# Reading a minibinder's interface, swap by swap

The surface this binder covers is mostly helical: a strip of leucine, valine and threonine side chains, bordered by polar loops and a cluster of charged residues. It belongs to a nucleotidyltransferase from Burkholderiales, and the 82-residue minibinder meets it with its second and third helices.

Target sequence: MTSTTLDNLVRIGKLKSQPPSRGEFESLLNLARTLLVTVTDSKGMATESQFVLAYDAAHAASRAALRAFGYRSEDRYLVFQCLEHTIGWPPEKWRILDTCHRRRNAAEYEGNVDLPASLTAELVGLTAELIDSASGLDHMLPSD

Starting binder: GPSRPVTRAERREIRRLRRAARRIARFLRRRARELRRIGGQDDKLHRISSAFVLIAMIMASEDPDMVRRFLKAIEAILPALV

The two are predicted to dock like this:
Amino acid sequence: MTSTTLDNLVRIGKLKSQPPSRGEFESLLNLARTLLVTVTDSKGMATESQFVLAYDAAHAASRAALRAFGYRSEDRYLVFQCLEHTIGWPPEKWRILDTCHRRRNAAEYEGNVDLPASLTAELVGLTAELIDSASGLDHMLPSD
Amino acid sequence: GPSRPVTRAERREIRRLRRAARRIARFLRRRARELRRIGGQDDKLHRISSAFVLIAMIMASEDPDMVRRFLKAIEAILPALV
């Protein structure tokens, strides 16, 4: 089902099929980990800054998961939807990331992100879980 | 703020790191304009946006440990943007 669903997205032009690359997978996860550690180790970081960095970490880790399965996204938020098929996240979980995507865009263009601290904390926690789950996909990558 | 007084050497280091961050900001502004002309580069533009957040934090912080940490995070972003 998950492989068939992703293959259908390739057929309709929403995804690209591309062989997995261990180097790219590791680079995406390293970026995600570095950004998340920066957030968690930086007490006193403004909520908006935590949000922006944690979101970018989640996006990088989501791309890593897709790359482990041999796909690449050309759609700006489709990578979060694909978490259902790569790491088994249900829609109610990955939709939180979709909401964060829209709020990140609003902050970037309007200069105002009205974010409850609880939403940002939820994003940070989800991002940590996402990085851990994506790291577990390492067994799918070709040996160097 | 820092829990201890910042030394004279640490203030000089912060100034050097802020100059480096300003040079990176100039590069990133030019790179962002180029990527927007190309189109379809949303991933790289998101990373540039994260780098600008970190640069702003470097410019606002008086804590040398935090300034070093923010610059290190920028350096993790940069290879994808060259």

Every structure and outcome here is computed, not measured. Each design makes one swap in the incumbent, the best binder so far, and is compared with it. Only a swap that improves on the incumbent is carried forward.

## 1. Ser50

Q: What happens on changing the binder's serine 50 to arginine?

A: Predicted affinity falls sharply. Ser50, on helix 2, nestles against the target's Asp56 and hydrogen-bonds to it. Arginine could in principle pair with that aspartate, but no reliable binding arrangement emerges, suggesting it is too long for the space.

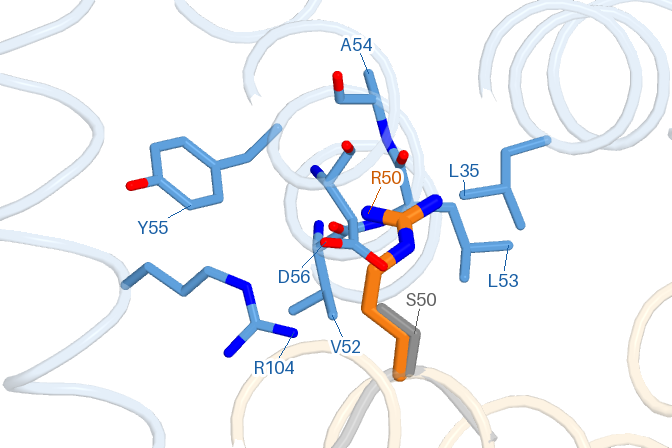
Serine 50 (gray) to arginine (orange), overlaid on the incumbent's pose, with target residues including Leu53, Asp56 and Arg104 in blue. Throughout, dashed lines are the polar contacts of just the one model drawn; the text follows the consensus of the predictions, so the two can differ.

## 2. Ser49

Q: And next door, serine 49 to alanine?

A: Predicted affinity holds steady. Serine grazes the target's Arg104, and alanine grazes Val52 as well. The binder's His46 loses a backbone hydrogen bond to Arg104, at no evident cost.

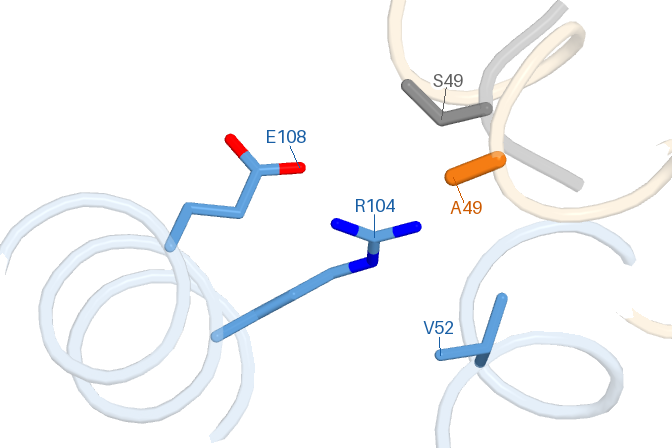
Serine 49 to alanine, beside target Val52, Arg104 and Glu108.

## 3. Ala73

Q: On helix 3, how does alanine 73 to glutamine fare?

A: There is a large fall in predicted affinity. Alanine lightly brushes the target's Thr34 and Thr38, whereas the glutamine design cannot be placed with confidence. A small residue may be what lets the helices approach closely.

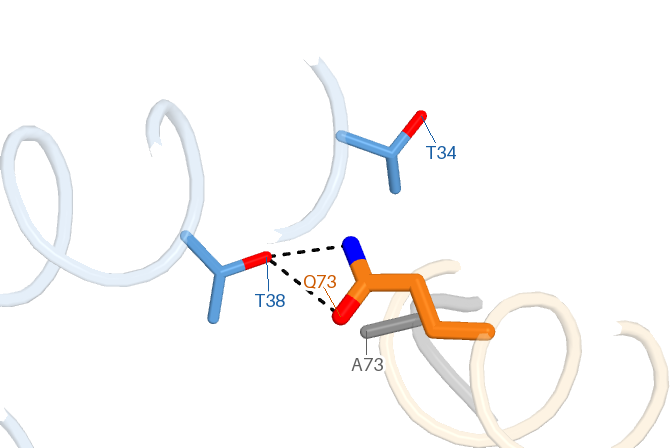
Alanine 73 to glutamine, with target Thr34 and Thr38.

## 4. Ile77

Q: One turn along, what about isoleucine 77 to lysine?

A: Predicted affinity falls steeply. Isoleucine only skims the target's Leu31 and Leu35, yet with lysine the docking becomes uncertain. Those oily neighbors probably offer a charged group nothing in return for shedding water.

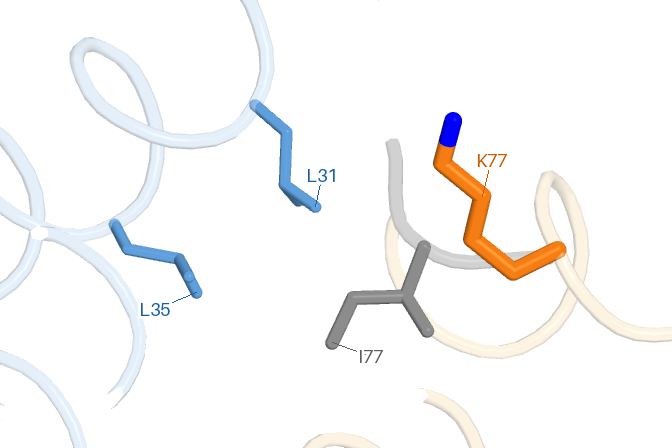
Isoleucine 77 to lysine, near target Leu31 and Leu35.

## 5. Ala73

Q: What does alanine 73 to leucine do?

A: Predicted affinity falls. Leucine presses against the target's Thr34 and Leu35, where alanine made only glancing contact with Thr34 and Thr38. Taken with glutamine's larger drop, this suggests that bulk is costly here, and polar bulk more so.

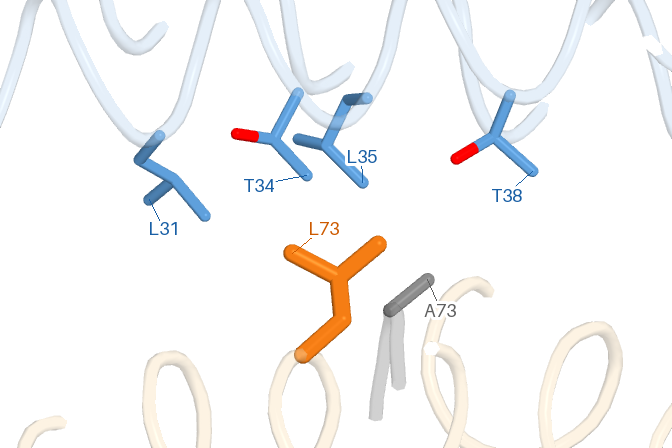
Alanine 73 to leucine, among target Leu31, Thr34, Leu35 and Thr38.

## 6. Leu54

Q: Back on helix 2, what follows from leucine 54 to glycine?

A: Predicted affinity falls a long way. Leucine rests on the target's Leu53, and without it no convincing complex forms. Glycine removes that hydrophobic contact and may also loosen the helix.

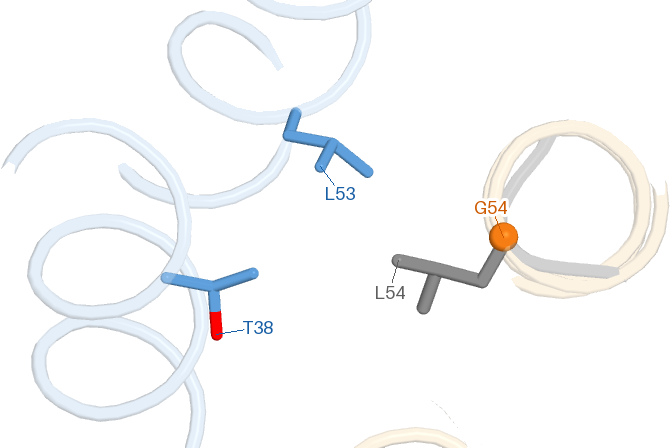
Leucine 54 to glycine, overlaid on the incumbent's pose, with target Thr38 and Leu53.

## 7. Phe70

Q: How does helix 3 respond to phenylalanine 70 to isoleucine?

A: The fall in predicted affinity is severe. The ring lies against the target's Thr38, while isoleucine leaves the binder's placement unresolved. Though hydrophobic too, it probably lacks the ring's reach and flat face.

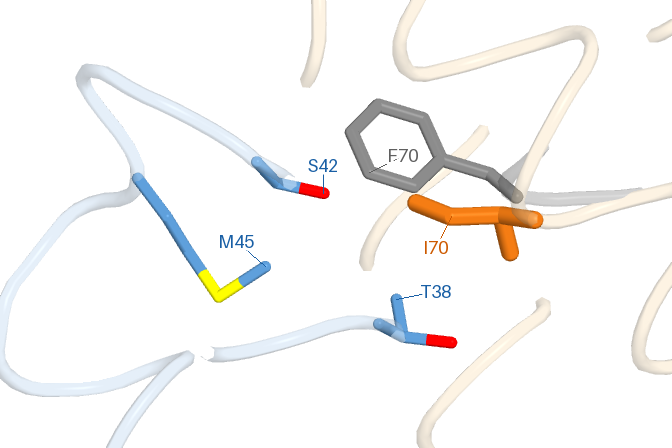
Phenylalanine 70 to isoleucine, with target Thr38, Ser42 and Met45.

## 8. Ala80

Q: Near the end of helix 3, what comes of alanine 80 to glutamine?

A: Predicted affinity rises, and this design becomes the incumbent. Alanine has no consistent partner, but glutamine hydrogen-bonds to the target's Ser27 and leans on Leu31. Its length and polar tip appear to extend the interface.

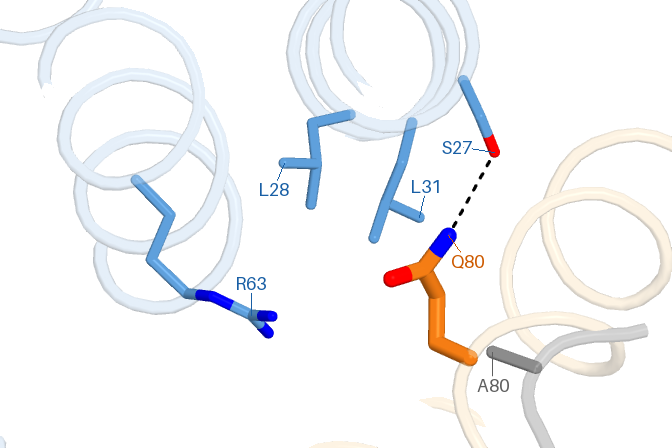
Alanine 80 to glutamine, near target Ser27, Leu28 and Leu31.

## 9. Arg69

Q: Earlier in that helix, what about arginine 69 to asparagine?

A: Predicted affinity is about the same. Arginine's salt bridge to the target's Asp41 disappears, and asparagine finds no lasting contact. The binder's Asp43 also loses its packing against target Arg76, and binder His46 its backbone hydrogen bond to target Arg104. The contacts don't explain why this costs so little.

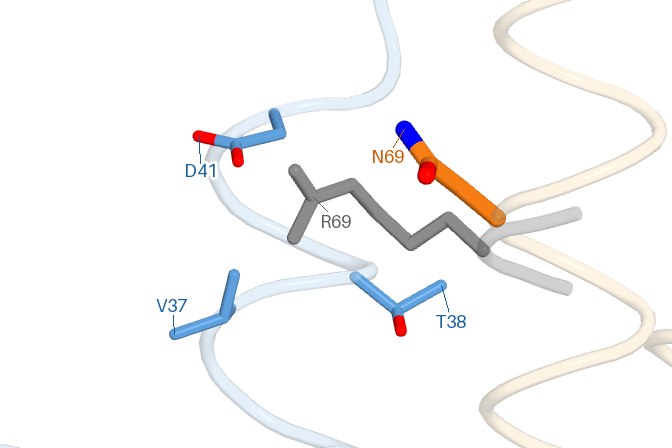
Arginine 69 to asparagine, with target Val37, Thr38 and Asp41.

## 10. Ala76

Q: What is the effect of alanine 76 to tyrosine, also on helix 3?

A: Predicted affinity falls heavily. Alanine sits against the target's Leu31 and Thr34. With tyrosine the binder docks differently, putting the ring on target Thr38, Met45 and Leu53, presumably because the original niche cannot hold it.

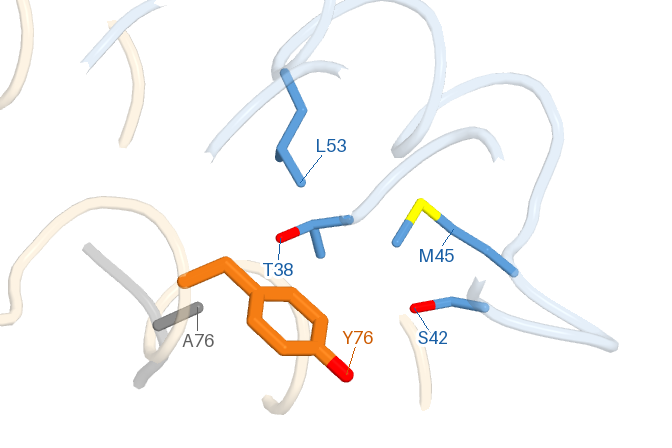
Alanine 76 to tyrosine, with the incumbent overlaid on the new pose beside target Thr38, Met45 and Leu53.

## 11. Ala76

Q: And alanine 76 to isoleucine?

A: Here predicted affinity falls. Isoleucine still meets the target's Leu31 and Thr34, but the binder's Asp43, Arg47 and Gln80 lose contacts with target Arg76, His59 and Leu31, respectively. Even moderate bulk seems to nudge the binder out of position.

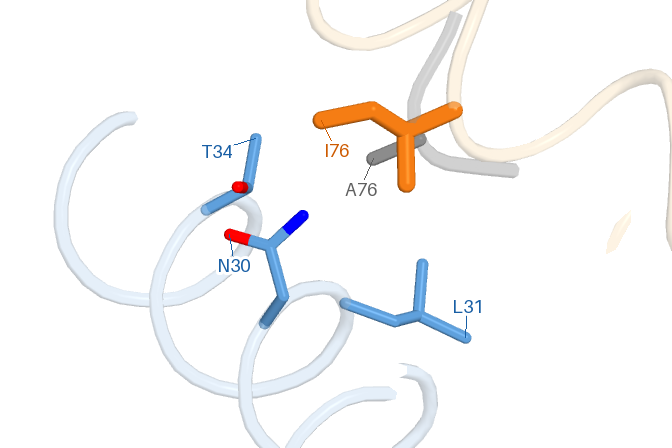
Alanine 76 to isoleucine, beside target Asn30, Leu31 and Thr34.

## 12. Ile77

Q: Where does isoleucine 77 to tryptophan lead?

A: To a steep fall in predicted affinity. In this incumbent, isoleucine fits against the target's Leu31 and Leu35; tryptophan yields no dependable docking. Together with lysine, it points to a site that wants a hydrophobic residue of moderate size.

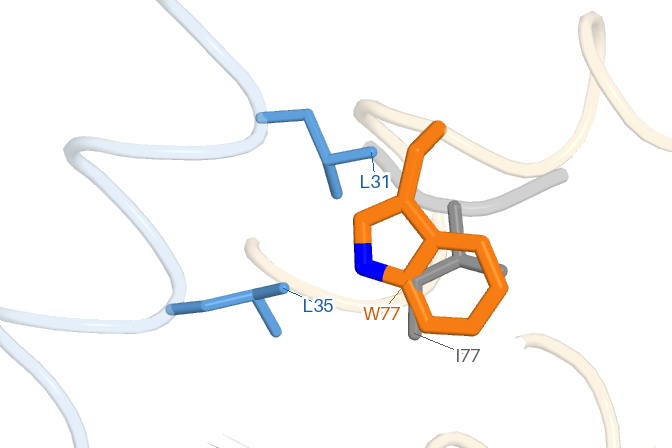
Isoleucine 77 to tryptophan, overlaid on the incumbent's pose, with target Leu31 and Leu35.

## 13. Met66

Q: Early in helix 3, how does methionine 66 to asparagine do?

A: Predicted affinity rises, so the swap joins Gln80 in the incumbent. Methionine lies on the target's Ser42, while asparagine just brushes the stretch from Asp41 to Lys43. The binder's Arg69 trades its Asp41 salt bridge for packing against target Thr38 and a hydrogen bond to Ser42, though binder Asp43 and His46 lose contacts. A small polar residue may suit this polar edge and let Arg69 settle.

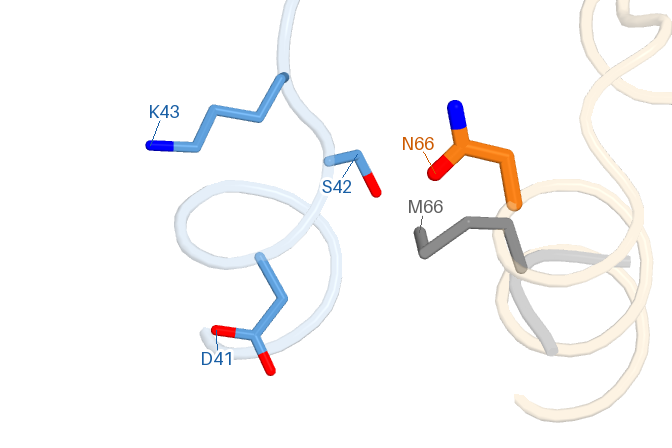
Methionine 66 to asparagine, alongside target Asp41, Ser42 and Lys43.

## 14. Arg47

Q: On helix 2, what happens with arginine 47 to leucine?

A: A rise in predicted affinity makes this the incumbent. Arginine forms a salt bridge with the target's Asp56 and a hydrogen bond with His59, but sits near the positive Arg63 and Arg76. Leucine keeps the packing against target Leu31 and Asp56 without that repulsion, which plausibly outweighs the lost bonds. Meanwhile, binder Ser50 gains a hydrogen bond to target Arg104, and binder His46 loses one to Arg76.

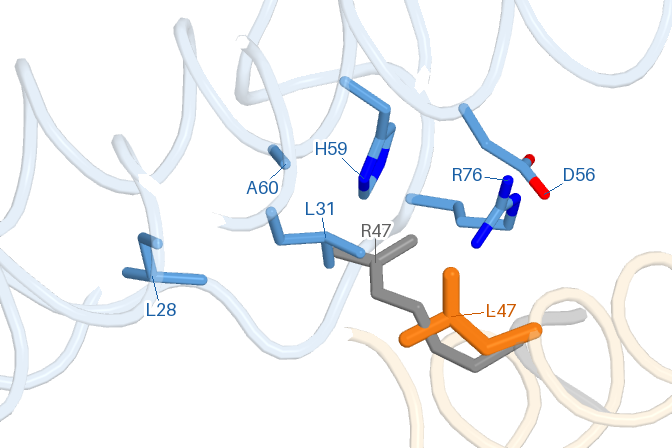
Arginine 47 to leucine, among target Leu31, Asp56, His59 and Arg76.

## 15. Asp43

Q: A turn earlier, what about aspartate 43 to glutamine?

A: Predicted affinity hardly moves. Aspartate's salt bridge to the target's Arg76 gives way to packing against His59 and Arg76, plus hydrogen bonds to Arg63 and the Ser73 backbone. With other contacts shifting along helix 2, gains and losses seem to cancel.

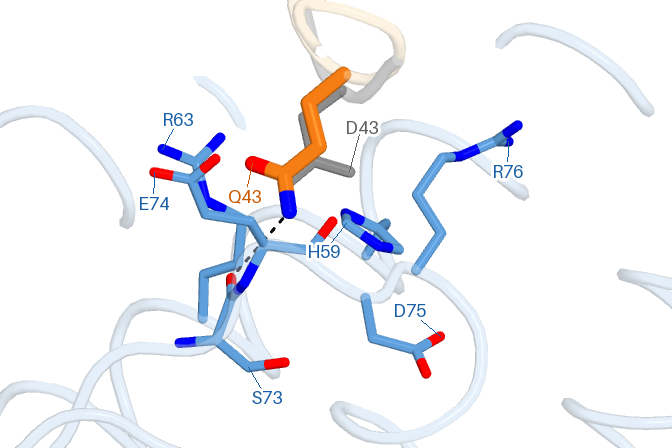
Aspartate 43 to glutamine, with target His59, Arg63, Ser73 and Arg76.

## 16. Asp43

Q: How does aspartate 43 to glutamate compare?

A: Predicted affinity stays level. The longer acid moves its salt bridge from the target's Arg76 to Arg63 and rests against both, as well as His59. This corner apparently accepts several polar arrangements.

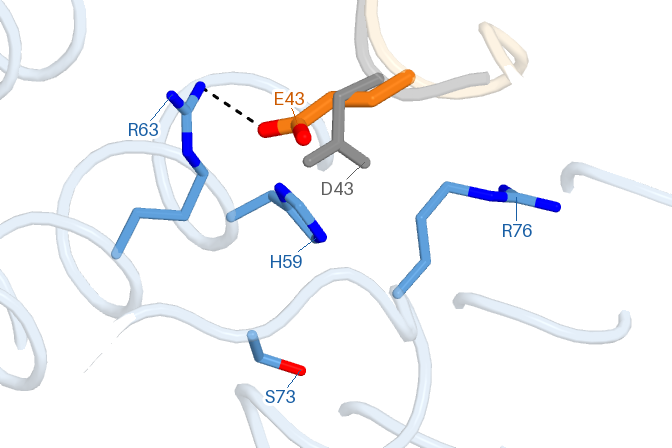
Aspartate 43 to glutamate, near target His59, Arg63 and Arg76.

## 17. His46

Q: On the same helix, what does histidine 46 to aspartate bring?

A: No real change in predicted affinity. Histidine lies against the target's Arg76 and Arg104, hydrogen-bonding to the latter, and aspartate forms salt bridges with both. However, it approaches the target's negative Glu108, and binder Asp43 loses its own bridge to Arg76, which may offset the gain.

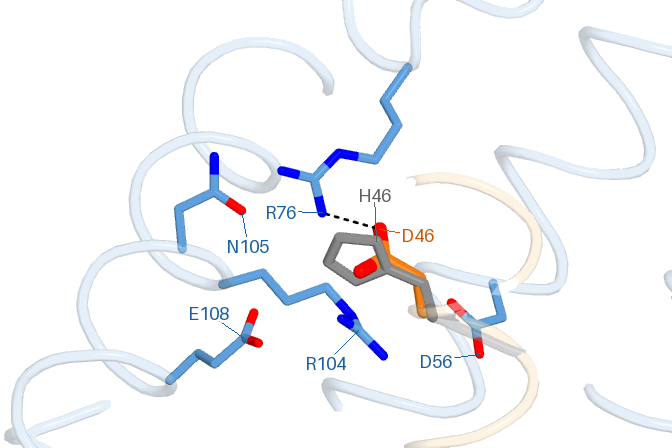
Histidine 46 to aspartate, with target Arg76, Arg104 and Glu108.

## 18. Ser49

Q: What results from serine 49 to histidine?

A: Predicted affinity is essentially unchanged. Serine skims the target's Arg104 and Glu108, while histidine settles on Val52, and binder His46 gains a hydrogen bond to target Arg76. As with alanine, the position seems to matter little.

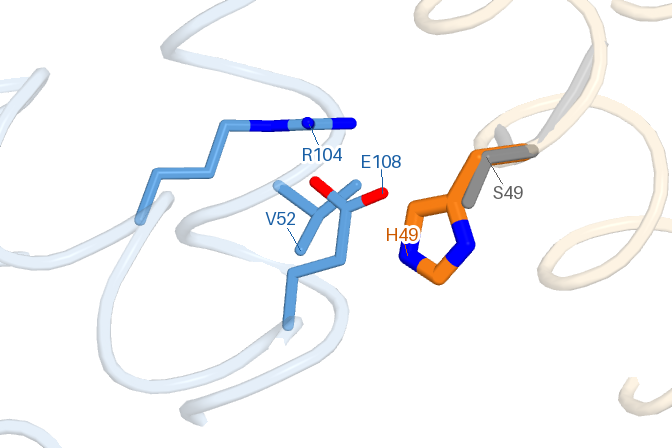
Serine 49 to histidine, beside target Val52, Arg104 and Glu108.

## 19. Arg69

Q: On helix 3, how does arginine 69 to valine fare?

A: Predicted affinity falls. Arginine now lies against the target's Thr38 and Asp41 and hydrogen-bonds to Ser42 and the Asp41 backbone; valine retains only the Thr38 contact. Asparagine was tolerated here before the swap at binder position 66, so arginine may matter more in its new arrangement, or valine may simply suit this site less.

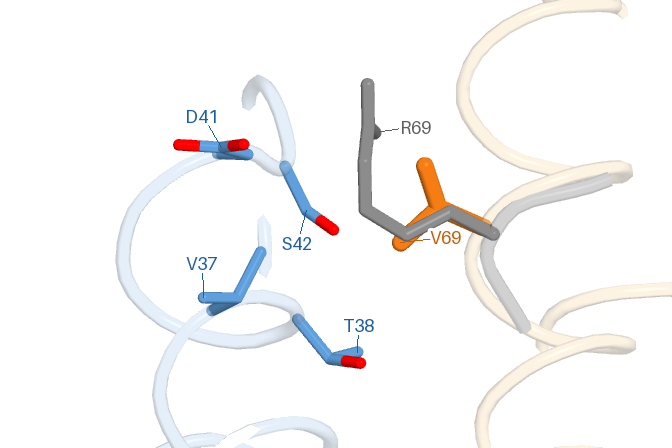
Arginine 69 to valine, with target Thr38, Asp41 and Ser42.

## What this target wants

The best overall is design 14, which combines alanine 80 to glutamine, methionine 66 to asparagine and arginine 47 to leucine. Its predicted affinity is far above the starting binder's, and its interface is modelled with confidence.

Final binder: GPSRPVTRAERREIRRLRRAARRIARFLRRRARELRRIGGQDDKLHLISSAFVLIAMIMASEDPDNVRRFLKAIEAILPQLV

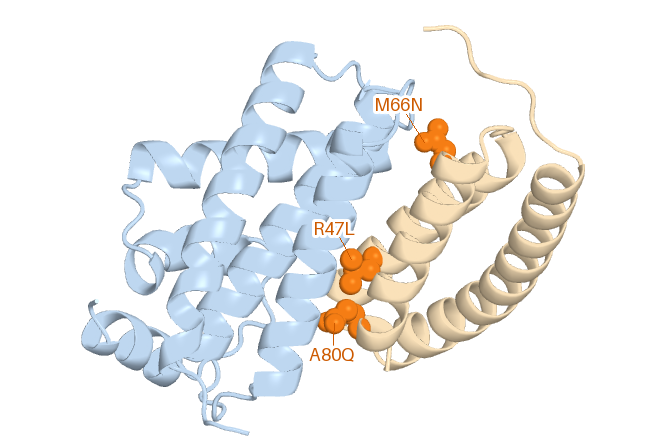
The final complex, with the target pale blue, the binder pale orange and side chains that differ from the start as orange spheres.

The predictions favor a closely fitted hydrophobic center: binder Leu54 on target Leu53, aromatic Phe70 on target Thr38, and Leu47 and Ile77 on target Leu31. The binder's Val53 and Met57 also contact the target but are not varied. Small residues are preferred at binder positions 50, 73 and 76, with Ser50 hydrogen-bonding to target Asp56 and Arg104.

At the edges, the predictions favor polar side chains: binder Gln80 reaching target Ser27, and binder Asn66 and Arg69 beside target Ser42. Binder positions 43, 46 and 49 tolerate every swap tried.

They disfavor enlarging the small residues, stripping or reshaping the hydrophobic ones, and placing positive charge against the target's leucines or near its Arg63 and Arg76. Extra contacts alone do not ensure that predicted affinity rises.